# Editing a minibinder against a Planctomycetia DUF4279 domain-containing protein

Target sequence: MESSYANTDFDLRSSKPFDVLNAELSDACCILHYAESKDGTWSASYEADRLNDSATNDILAFIGVLDRLTEVAKQQLIECTTRDFNVGVNCWDTWGYNIGLSASTVSAVANVGCSISFTLYPMREPDGTPKIDEDGG

Starting binder sequence: MTYEDRLEELEEEYGVEIYAEKDEDGNPIVRVKVKKDGEEITIAYVKADTPSRSLARVRQFLEYYKSKQ

Modelled complex:
């Protein structure tokens, strides 16, 4: 197996609920969660409605959605304390994996006041994934 | 479109059954099962700290499982 692009999710955190923003993002994207945590902070995660084969394409699709938000939803977005594109990478046995973002993508992310982060998913699961036959036979 | 819809898409794509639940702290747990010779066999047990990460790990496992078929 080779390392590969996994997905990009758009992650939000706020000190208060953002129900209008969540409704508009849920209509345009795939909502993964929207909830209040114990400390009273609110968080949400979304994926693009149709997953693309690259981080750039997923991010640009999201930015198109953000550009079309209503005024109220845009205000709720600005009030979020975290607005992050999280790029996921499947880490397999390989020399290296080059995942790049174009200058225009990086600029577009910055222009909407968002950040970029990465999650690396190694093959080994530390939390109890069952053995596959060839590993535990 | 929801998290649950995404899991259903994976069930259809890979011909598996996917069961989502949460642990006592609210962290997602996902089990992947297949039927072989009339038996239901768990082939993955995924834990993650968010639904998005659980979904990514389930996809990662299913890609690996398919490559070994």
């Amino acid at each position: 197996m080779e390392s590969s692009y996994a997905n990009t999710d758009f992650d939000l955190r706020s000190s208060k609920p953002f129900d209008v923003l969540n409704a508009e993002l849920s209509d345009a994207c795939c909502i993964l969660h929207y909830a209040e945590s114990k400390d009273g902070t609110w968080s949400a995660s979304y994926e693009a409605d149709r997953l693309n084969d690259s981080a750039t394409n997923d991010i640009l699709a999201f930015i198109g959605v953000l550009d079309r938000l209503t005024e109220v939803a845009k205000q709720q977005l600005i009030e979020c304390t975290t607005r992050d594109f999280n790029v996921g990478v499947n880490c397999w046995d390989t020399w290296g994996y080059n995942i790049g973002l174009s200058a225009s993508t990086v600029s577009a992310v910055a222009n909407v006041g968002c950040s970029i982060s990465f999650t690396l998913y190694p093959m080994r699961e530390p939390d109890g994934t069952p053995k596959i036959d060839e590993d535990g036979g | 479109m929801t998290y649950e819809d995404r899991l259903e898409e994976l069930e259809e794509e890979y011909g598996v059954e996917i069961y989502a639940e949460k642990d006592e702290d609210g962290n997602p747990i996902v089990r992947v099962k297949v039927k072989k010779d009339g038996e239901e066999i768990t082939i993955a047990y995924v834990k993650a700290d968010t639904p998005s990460r659980s979904l990514a790990r389930v996809r990662q496992f299913l890609e690996y499982y398919k490559s070994k078929q």

All structures and binding outcomes below were computed, and none was measured.

## Round 1: p.Met1Ser, p.Glu63Met

The model suggested that these edits raised affinity, and the variant replaced the starting binder as the reference, the best design so far. At the binder's N-terminus, Ser1 gave up packing on target Cys30 but kept the backbone hydrogen bond to target Ile31. In helix 2, Met63 lay against the target's Met1, as Glu63 had. A nonpolar side chain may suit that neighbour better, though neither edit was tested alone.

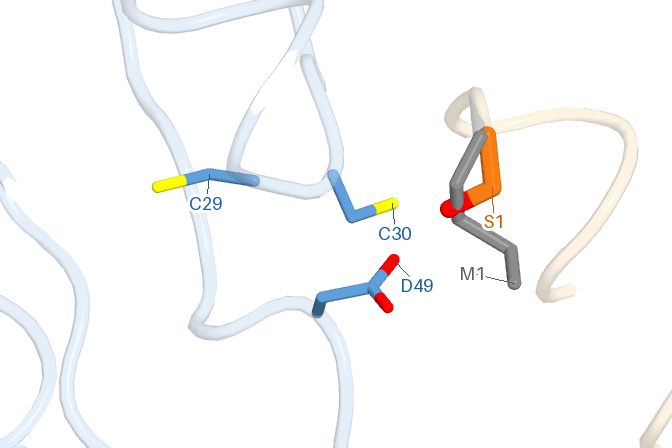
Close-up of p.Met1Ser near target Cys29, Cys30 and Asp49, with the old side chain gray, the new one orange and target residues blue. Dashes in these pictures mark polar contacts in a single prediction; the text counts only contacts that most of the models share.

## Round 2: p.Tyr3Ile, p.Pro51Ala, p.Arg57Trp, p.Gln60Phe

Introducing these edits gave much looser predicted binding than the reference. Ile3 kept the contacts of Tyr3, but Ala51 lost the proline's packing on target His33. In helix 2, Trp57 reached target Arg124, while Phe60 spread onto target Met1, Cys91, Trp92 and Met123 and gave up a hydrogen bond to the Tyr121 backbone. The added aromatic bulk may have fitted poorly despite touching more of the target.

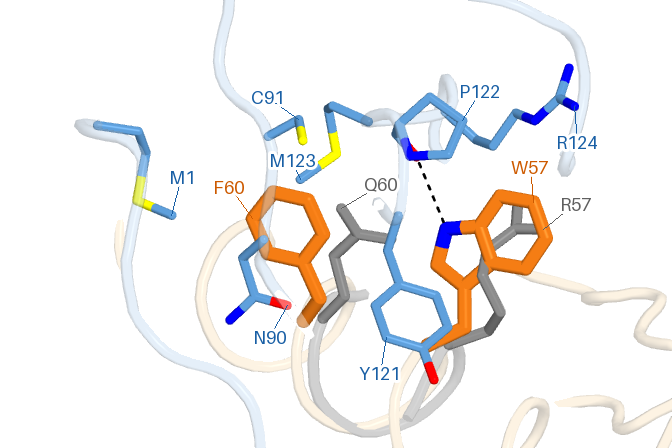
Close-up of p.Gln60Phe and p.Arg57Trp with target Met1, Asn90, Tyr121, Met123 and Arg124.

## Round 3: p.Ser1Trp, p.Ile43Trp

Given these edits, predicted binding dropped. Trp1 packed on target Cys30 and hydrogen-bonded to Asp49, while Trp43 in strand 3 lost the isoleucine's faint contact with target Pro126 and Gly137. The mostly added contacts did not explain the decline.

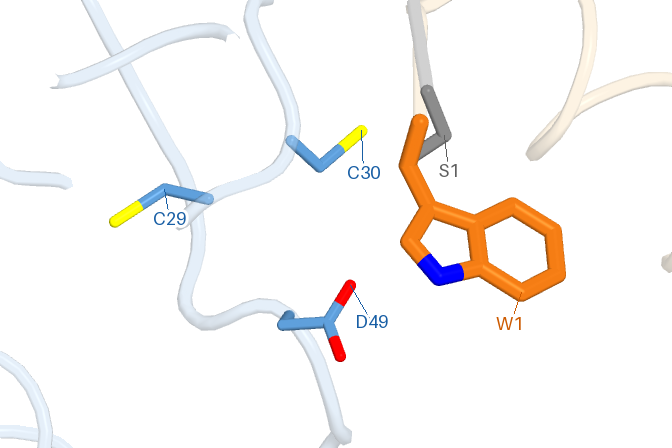
Close-up of p.Ser1Trp with target Cys29, Cys30 and Asp49.

## Round 4: p.Thr2Phe, p.Met63Tyr

The binder bearing these edits was predicted to stick far worse than the reference, and could not be placed reliably on the target. Loop residue Thr2 had rested on target Ile31, and Met63 on target Met1. Either site may have lacked room for a ring.

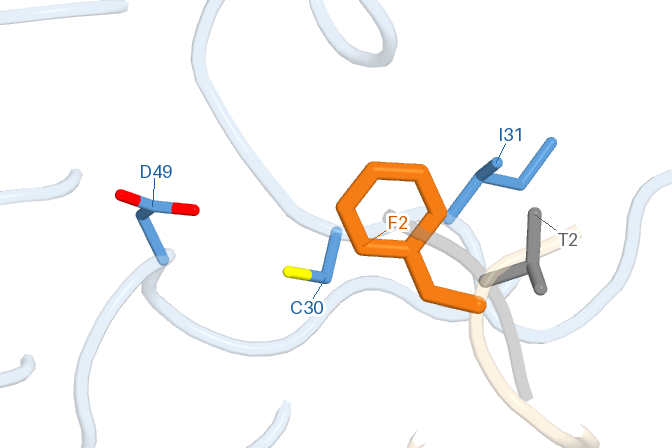
Close-up of p.Thr2Phe with target Cys30, Ile31 and Asp49.

## Round 5: p.Ala20Val, p.Thr42Gln, p.Ser52Ala, p.Phe61Asp

Applied to the reference, these edits favored binding in the model and were carried forward. In helix 2, Ala52 replaced a hydrogen bond to target Asp9 with simple packing, and Asp61 left target Pro126 to lie loosely by Met123 and Arg124. Strand residue Val20 stayed off the interface, and Gln42 grazed target Pro126. Binder Tyr45 gained packing on target Asp127, and Pro51 on target Leu32. Alanine's helix preference or an acid near the target's arginine could have helped.

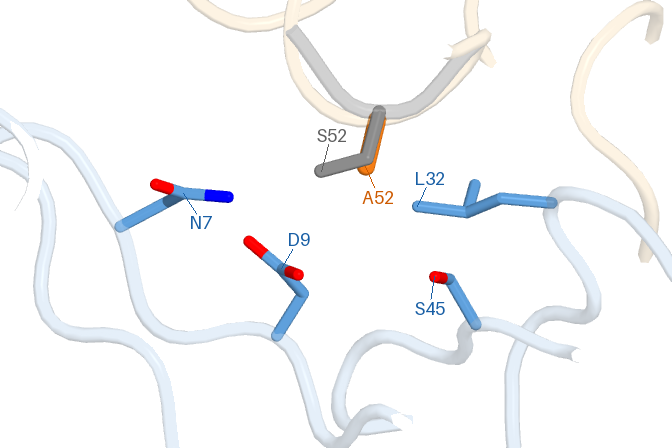
Close-up of p.Ser52Ala with target Asn7, Asp9, Leu32 and Ser45.

## Round 6: p.Tyr3Leu, p.Ile43Ser, p.Ala56Phe, p.Arg59Ile

After these edits, predicted affinity was far lower, with no dependable binding geometry. Tyr3 in helix 1 had covered target Leu32, while Ile43 had been peripheral. In helix 2, Ala56 had sat against target Tyr121, and Arg59 had formed a salt bridge with target Glu47. Isoleucine cannot supply that charge, and phenylalanine may have crowded the target's tyrosine.

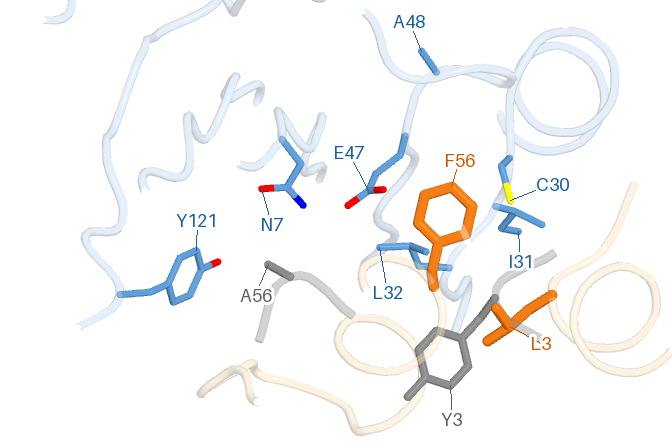
Close-up of p.Tyr3Leu and p.Ala56Phe with target Asn7, Ile31, Leu32, Glu47 and Tyr121.

## Round 7: p.Ala52Leu, p.Asp61Asn

The model suggested that this pair left affinity far lower than before. Leu52 touched target Leu32 as well as Asp9, and the uncharged Asn61 drifted from target Met123 and Arg124 toward Glu125. A larger nonpolar group may have shielded the Asp9 carboxylate from water, though the lost charge could also have mattered.

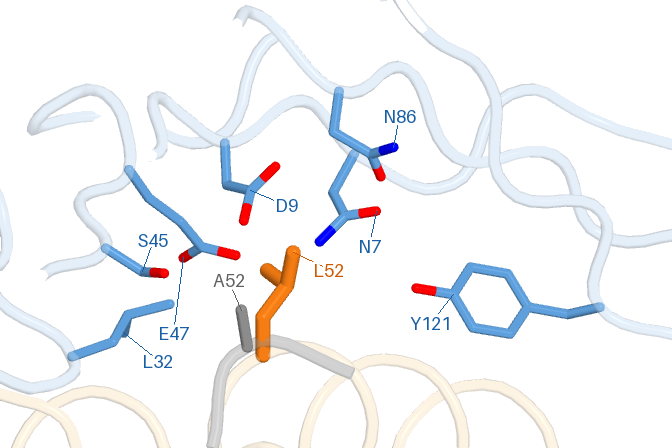
Close-up of p.Ala52Leu with target Asp9, Leu32, Ser45 and Glu47.

## Round 8: p.Ser1Gln, p.Asp25Leu, p.Tyr45Ala, p.Arg59Asn

Introducing these edits loosened predicted binding sharply and left the binder's placement uncertain. Ser1 had bonded through its backbone to target Ile31, and loop residue Asp25 had only brushed target Lys38. The likelier costs were the ring of Tyr45, which had packed on target Asp127, and the charge of Arg59 opposite target Glu47.

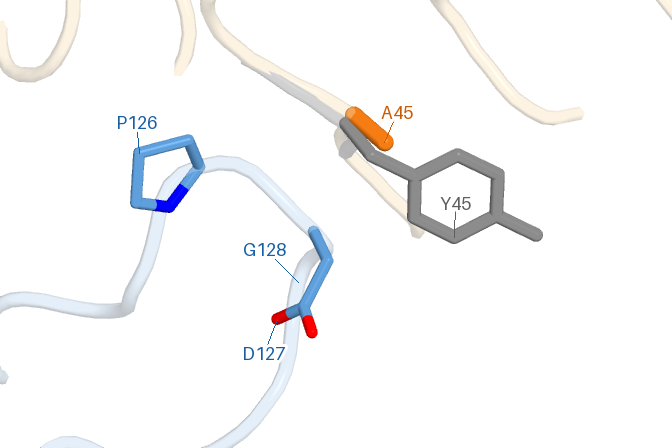
Close-up of p.Tyr45Ala, laid onto the earlier design's pose, with target Pro126, Asp127 and Gly128.

## Round 9: p.Ile43Trp, p.Pro51Leu, p.Ala52Met, p.Arg59Glu

Given these edits, predicted binding fell steeply, and no trustworthy complex emerged. Ile43 had been marginal, but Pro51 had fitted against target Leu32 and His33, and Ala52 against target Asp9. Larger side chains may have crowded this end of helix 2, while Glu59 would be expected to repel target Glu47.

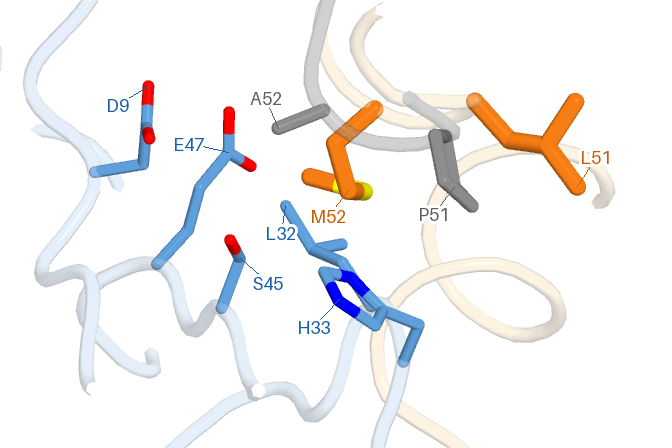
Close-up of p.Ala52Met and p.Pro51Leu, laid onto the earlier design's pose, with target Asp9, Leu32 and His33.

## Round 10: p.Gln42Glu, p.Asp61His

This variant was predicted to stick about as well as the reference, which was retained. Glu42 lost a glancing contact with target Pro126. His61 packed on target Met123 and Arg124, while binder Gln60 lost its packing on target Tyr121. An acid at 61 thus seemed dispensable, pointing tentatively to Leu52 as the problem in round 7.

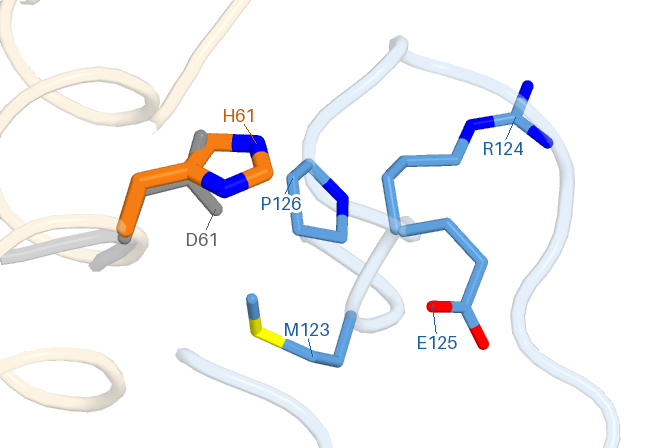
Close-up of p.Asp61His with target Met123, Arg124, Glu125 and Pro126.

## Round 11: p.Thr2Tyr, p.Tyr3Ile, p.Ile43Val, p.Tyr45Met

Applied to the reference, these edits strongly disfavored binding in the model. Tyr2 spread across target Ile31, Leu32 and His33, but binder residues 1 and 3 lost their backbone hydrogen bonds to Ile31, and Ile3 scarcely reached Leu32. Binder Arg6 also lost its bonds to the backbone of target Ala48 and Asp49. Val43 stayed marginal, and Met45 kept the tyrosine's contacts and added target Gly128. The dislodged N-terminus was the likeliest cause, and new salt bridges from binder Arg53 to target Asp9 and Asp11 did not compensate.

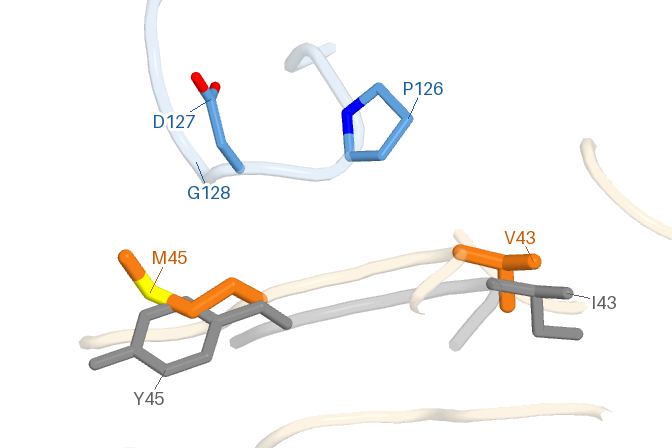
Close-up of p.Tyr45Met and p.Ile43Val with target Pro126, Asp127 and Gly128.

## Round 12: p.Ile43Val, p.Ala44Ile, p.Arg53Met, p.Arg57Lys

After these edits, predicted affinity was about the same, and the reference stood. Val43 and Ile44 lost faint contacts with target Pro126. Met53 and Lys57 only skimmed target Tyr121, where both arginines had packed. Lys57 also lost a hydrogen bond to the target's Pro122 backbone, but no longer held a positive charge beside target Arg124. That relief, with a new salt bridge from binder Asp61 to target Lys131, may have offset the losses.

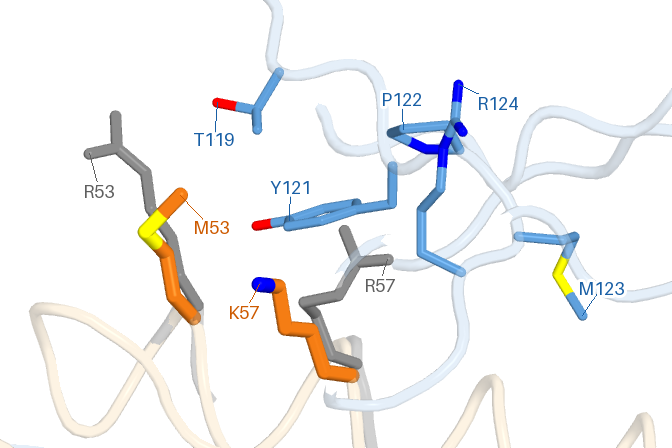
Close-up of p.Arg57Lys and p.Arg53Met with target Tyr121, Pro122 and Arg124.

## Round 13: p.Gln60Met, p.Ser67Asn

The model suggested that this pair left affinity about where it was, so neither edit was kept. Met60 lost the hydrogen bond to the target's Tyr121 backbone but added Trp92 to its packing on Asn90, Tyr121 and Met123. Asn67 touched target Met1, as the serine had. A flexible side chain of glutamine's size apparently fitted at 60 even without that bond.

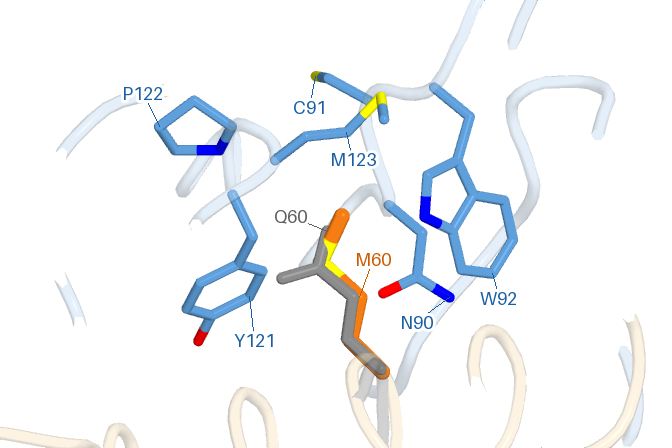
Close-up of p.Gln60Met with target Asn90, Trp92, Tyr121 and Met123.

## Round 14: p.Lys36Glu, p.Val46Ile, p.Ala56Val, p.Arg57Met

Introducing these edits gave tighter predicted binding, and the variant became the reference. Val56 reached target Asn7 as well as Tyr121. Met57 kept the packing on target Tyr121 and Arg124 without the arginine's like charge, and traded the hydrogen bond to Pro122 for a backbone one to Arg124. That target arginine also gained a hydrogen bond from binder Gln60 and a salt bridge with Asp61. In the binder's strands, Glu36 stayed clear of the target and Ile46 only grazed it. Removing repulsion while preserving packing plausibly helped, though no edit was isolated.

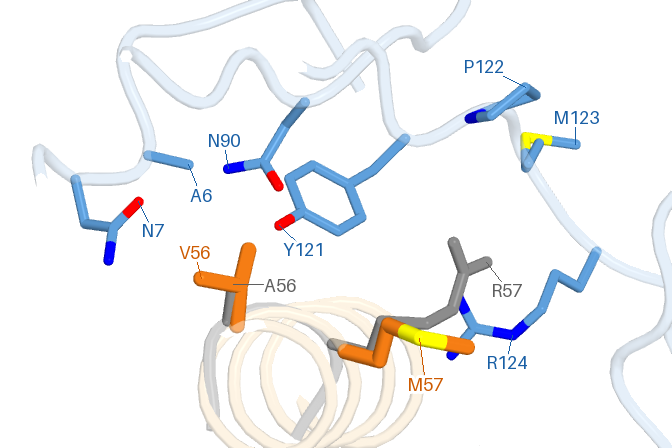
Close-up of p.Arg57Met and p.Ala56Val with target Asn7, Tyr121, Pro122 and Arg124.

## Round 15: p.Tyr3Phe, p.Ile46Lys, p.Arg59Lys, p.Asp61Phe

Given these edits, predicted binding dropped. Phe3 preserved the contacts with target Ile31 and Leu32, but Lys46, Lys59 and Phe61 made no lasting contact. The salt bridges to target Glu47 and Arg124 disappeared, as did the hold of binder Met57 on Arg124, which probably contributed. Lysine may lack the reach that arginine had at 59.

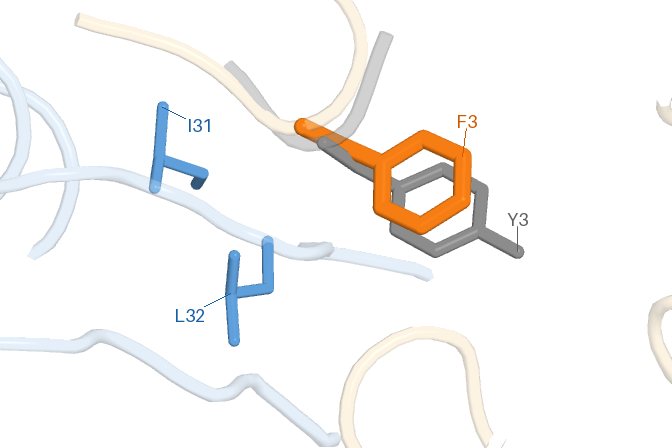
Close-up of p.Tyr3Phe with target Ile31 and Leu32.

## Round 16: p.Tyr3Phe, p.Val56Ala

The binder bearing this pair was predicted to stick worse than the reference. Phe3 again kept its contacts, although binder Thr2 slipped off target Ile31. Ala56 still touched target Tyr121 but no longer reached Asn7. This suggested that valine filled useful space, though the missing hydroxyl at 3 could also have mattered.

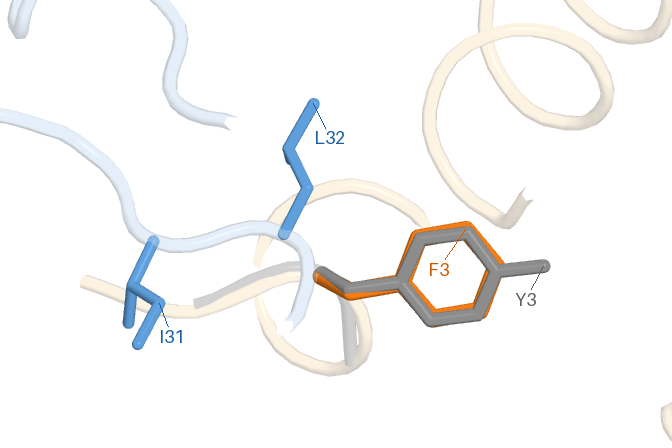
Close-up of p.Tyr3Phe beside target Ile31 and Leu32.

## Round 17: p.Ile43Leu, p.Ala44Leu, p.Arg59Lys, p.Gln60Asp

Applied to the reference, these edits disfavored binding in the model. Leu43 stayed off the target, and Leu44 brushed target Asp127 and Gly128. Lys59 again failed to pair with target Glu47. The shorter Asp60 gained a salt bridge to target Arg124 and a hydrogen bond to Trp92, but lost both its packing and its hydrogen bond with Tyr121. The new polar contacts apparently did not repay these losses.

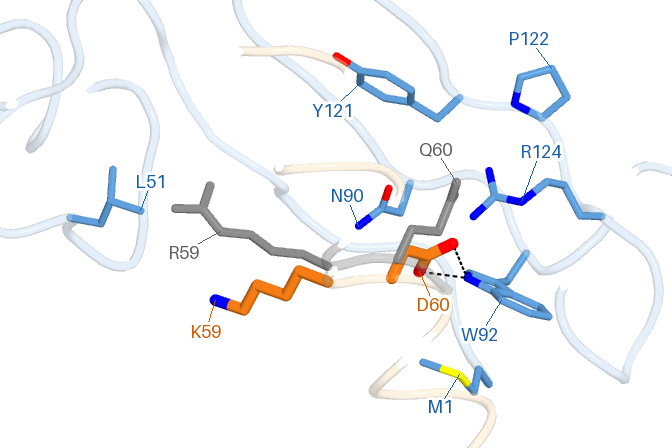
Close-up of p.Gln60Asp and p.Arg59Lys with target Asn90, Trp92, Tyr121 and Arg124.

## Round 18: p.Arg6Gln, p.Gln60Ile

After these edits, predicted affinity was far lower, and the model could not settle on a bound arrangement. Arg6 in helix 1 had packed on target Cys30, paired with Glu47 and bonded to the backbone of Ala48 and Asp49, a network that a shorter, neutral glutamine probably could not sustain. The branched Ile60 could not reproduce the hydrogen bonds to target Tyr121 and Arg124, and may have fitted less easily than methionine.

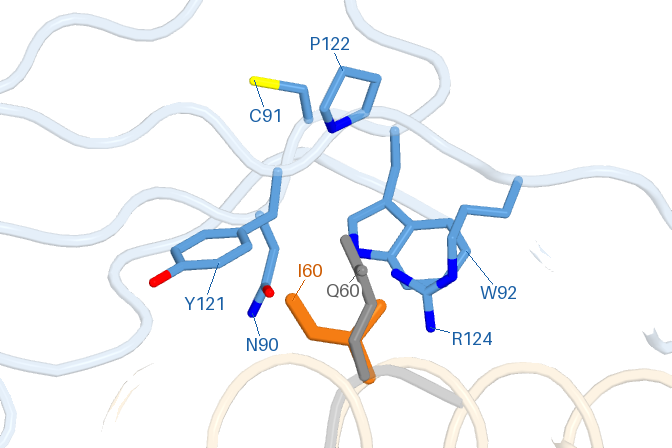
Close-up of p.Gln60Ile, laid onto the earlier design's pose, with target Asn90, Trp92, Tyr121 and Arg124.

## The final design and what the target wants

The best design carried the edits of rounds 1, 5 and 14. It had a confidently modelled interface and was predicted to bind far better than the starting binder.

Final binder sequence: STYEDRLEELEEEYGVEIYVEKDEDGNPIVRVKVKEDGEEIQIAYIKADTPARSLVMVRQDLMYYKSKQ

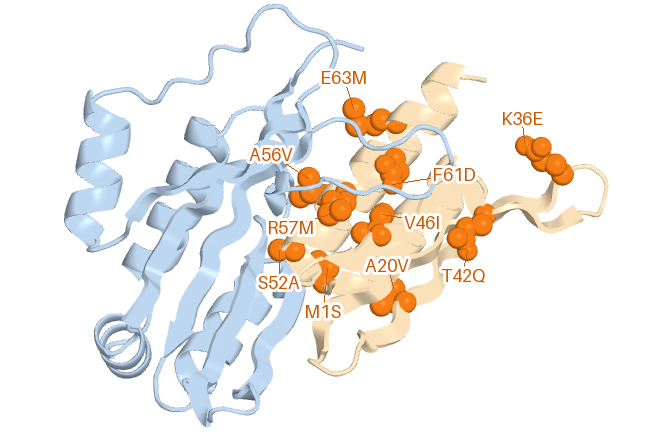
The whole final complex, with the target pale blue, the binder pale orange and side chains that differ from the start as orange spheres.

The predictions favored a binder N-terminus paired with the backbone of target Ile31, with Ser1 and Thr2 small and Tyr3 covering target Leu32. They also favored arginines at binder positions 6 and 59, both facing target Glu47. Every variant that replaced Tyr3 or either arginine fared worse, although always alongside other edits.

Along binder helix 2, the predictions favored compact Pro51 and Ala52 against target His33 and Asp9, and Val56 against target Asn7 and Tyr121. Near target Arg124, they favored uncharged Met57 and acidic Asp61, though histidine had been tolerated at 61. Position 60 suited glutamine or methionine against target Trp92 and Tyr121, and Met63 suited the target's Met1.

The changes to avoid, by these predictions, were aromatic rings at binder positions 1, 2, 56, 57, 60 and 63, larger side chains at 51 and 52, and lysine in place of Arg59. Extra contacts often accompanied weaker predicted binding, so fit and charge appeared to matter more than how much of the target a side chain touched.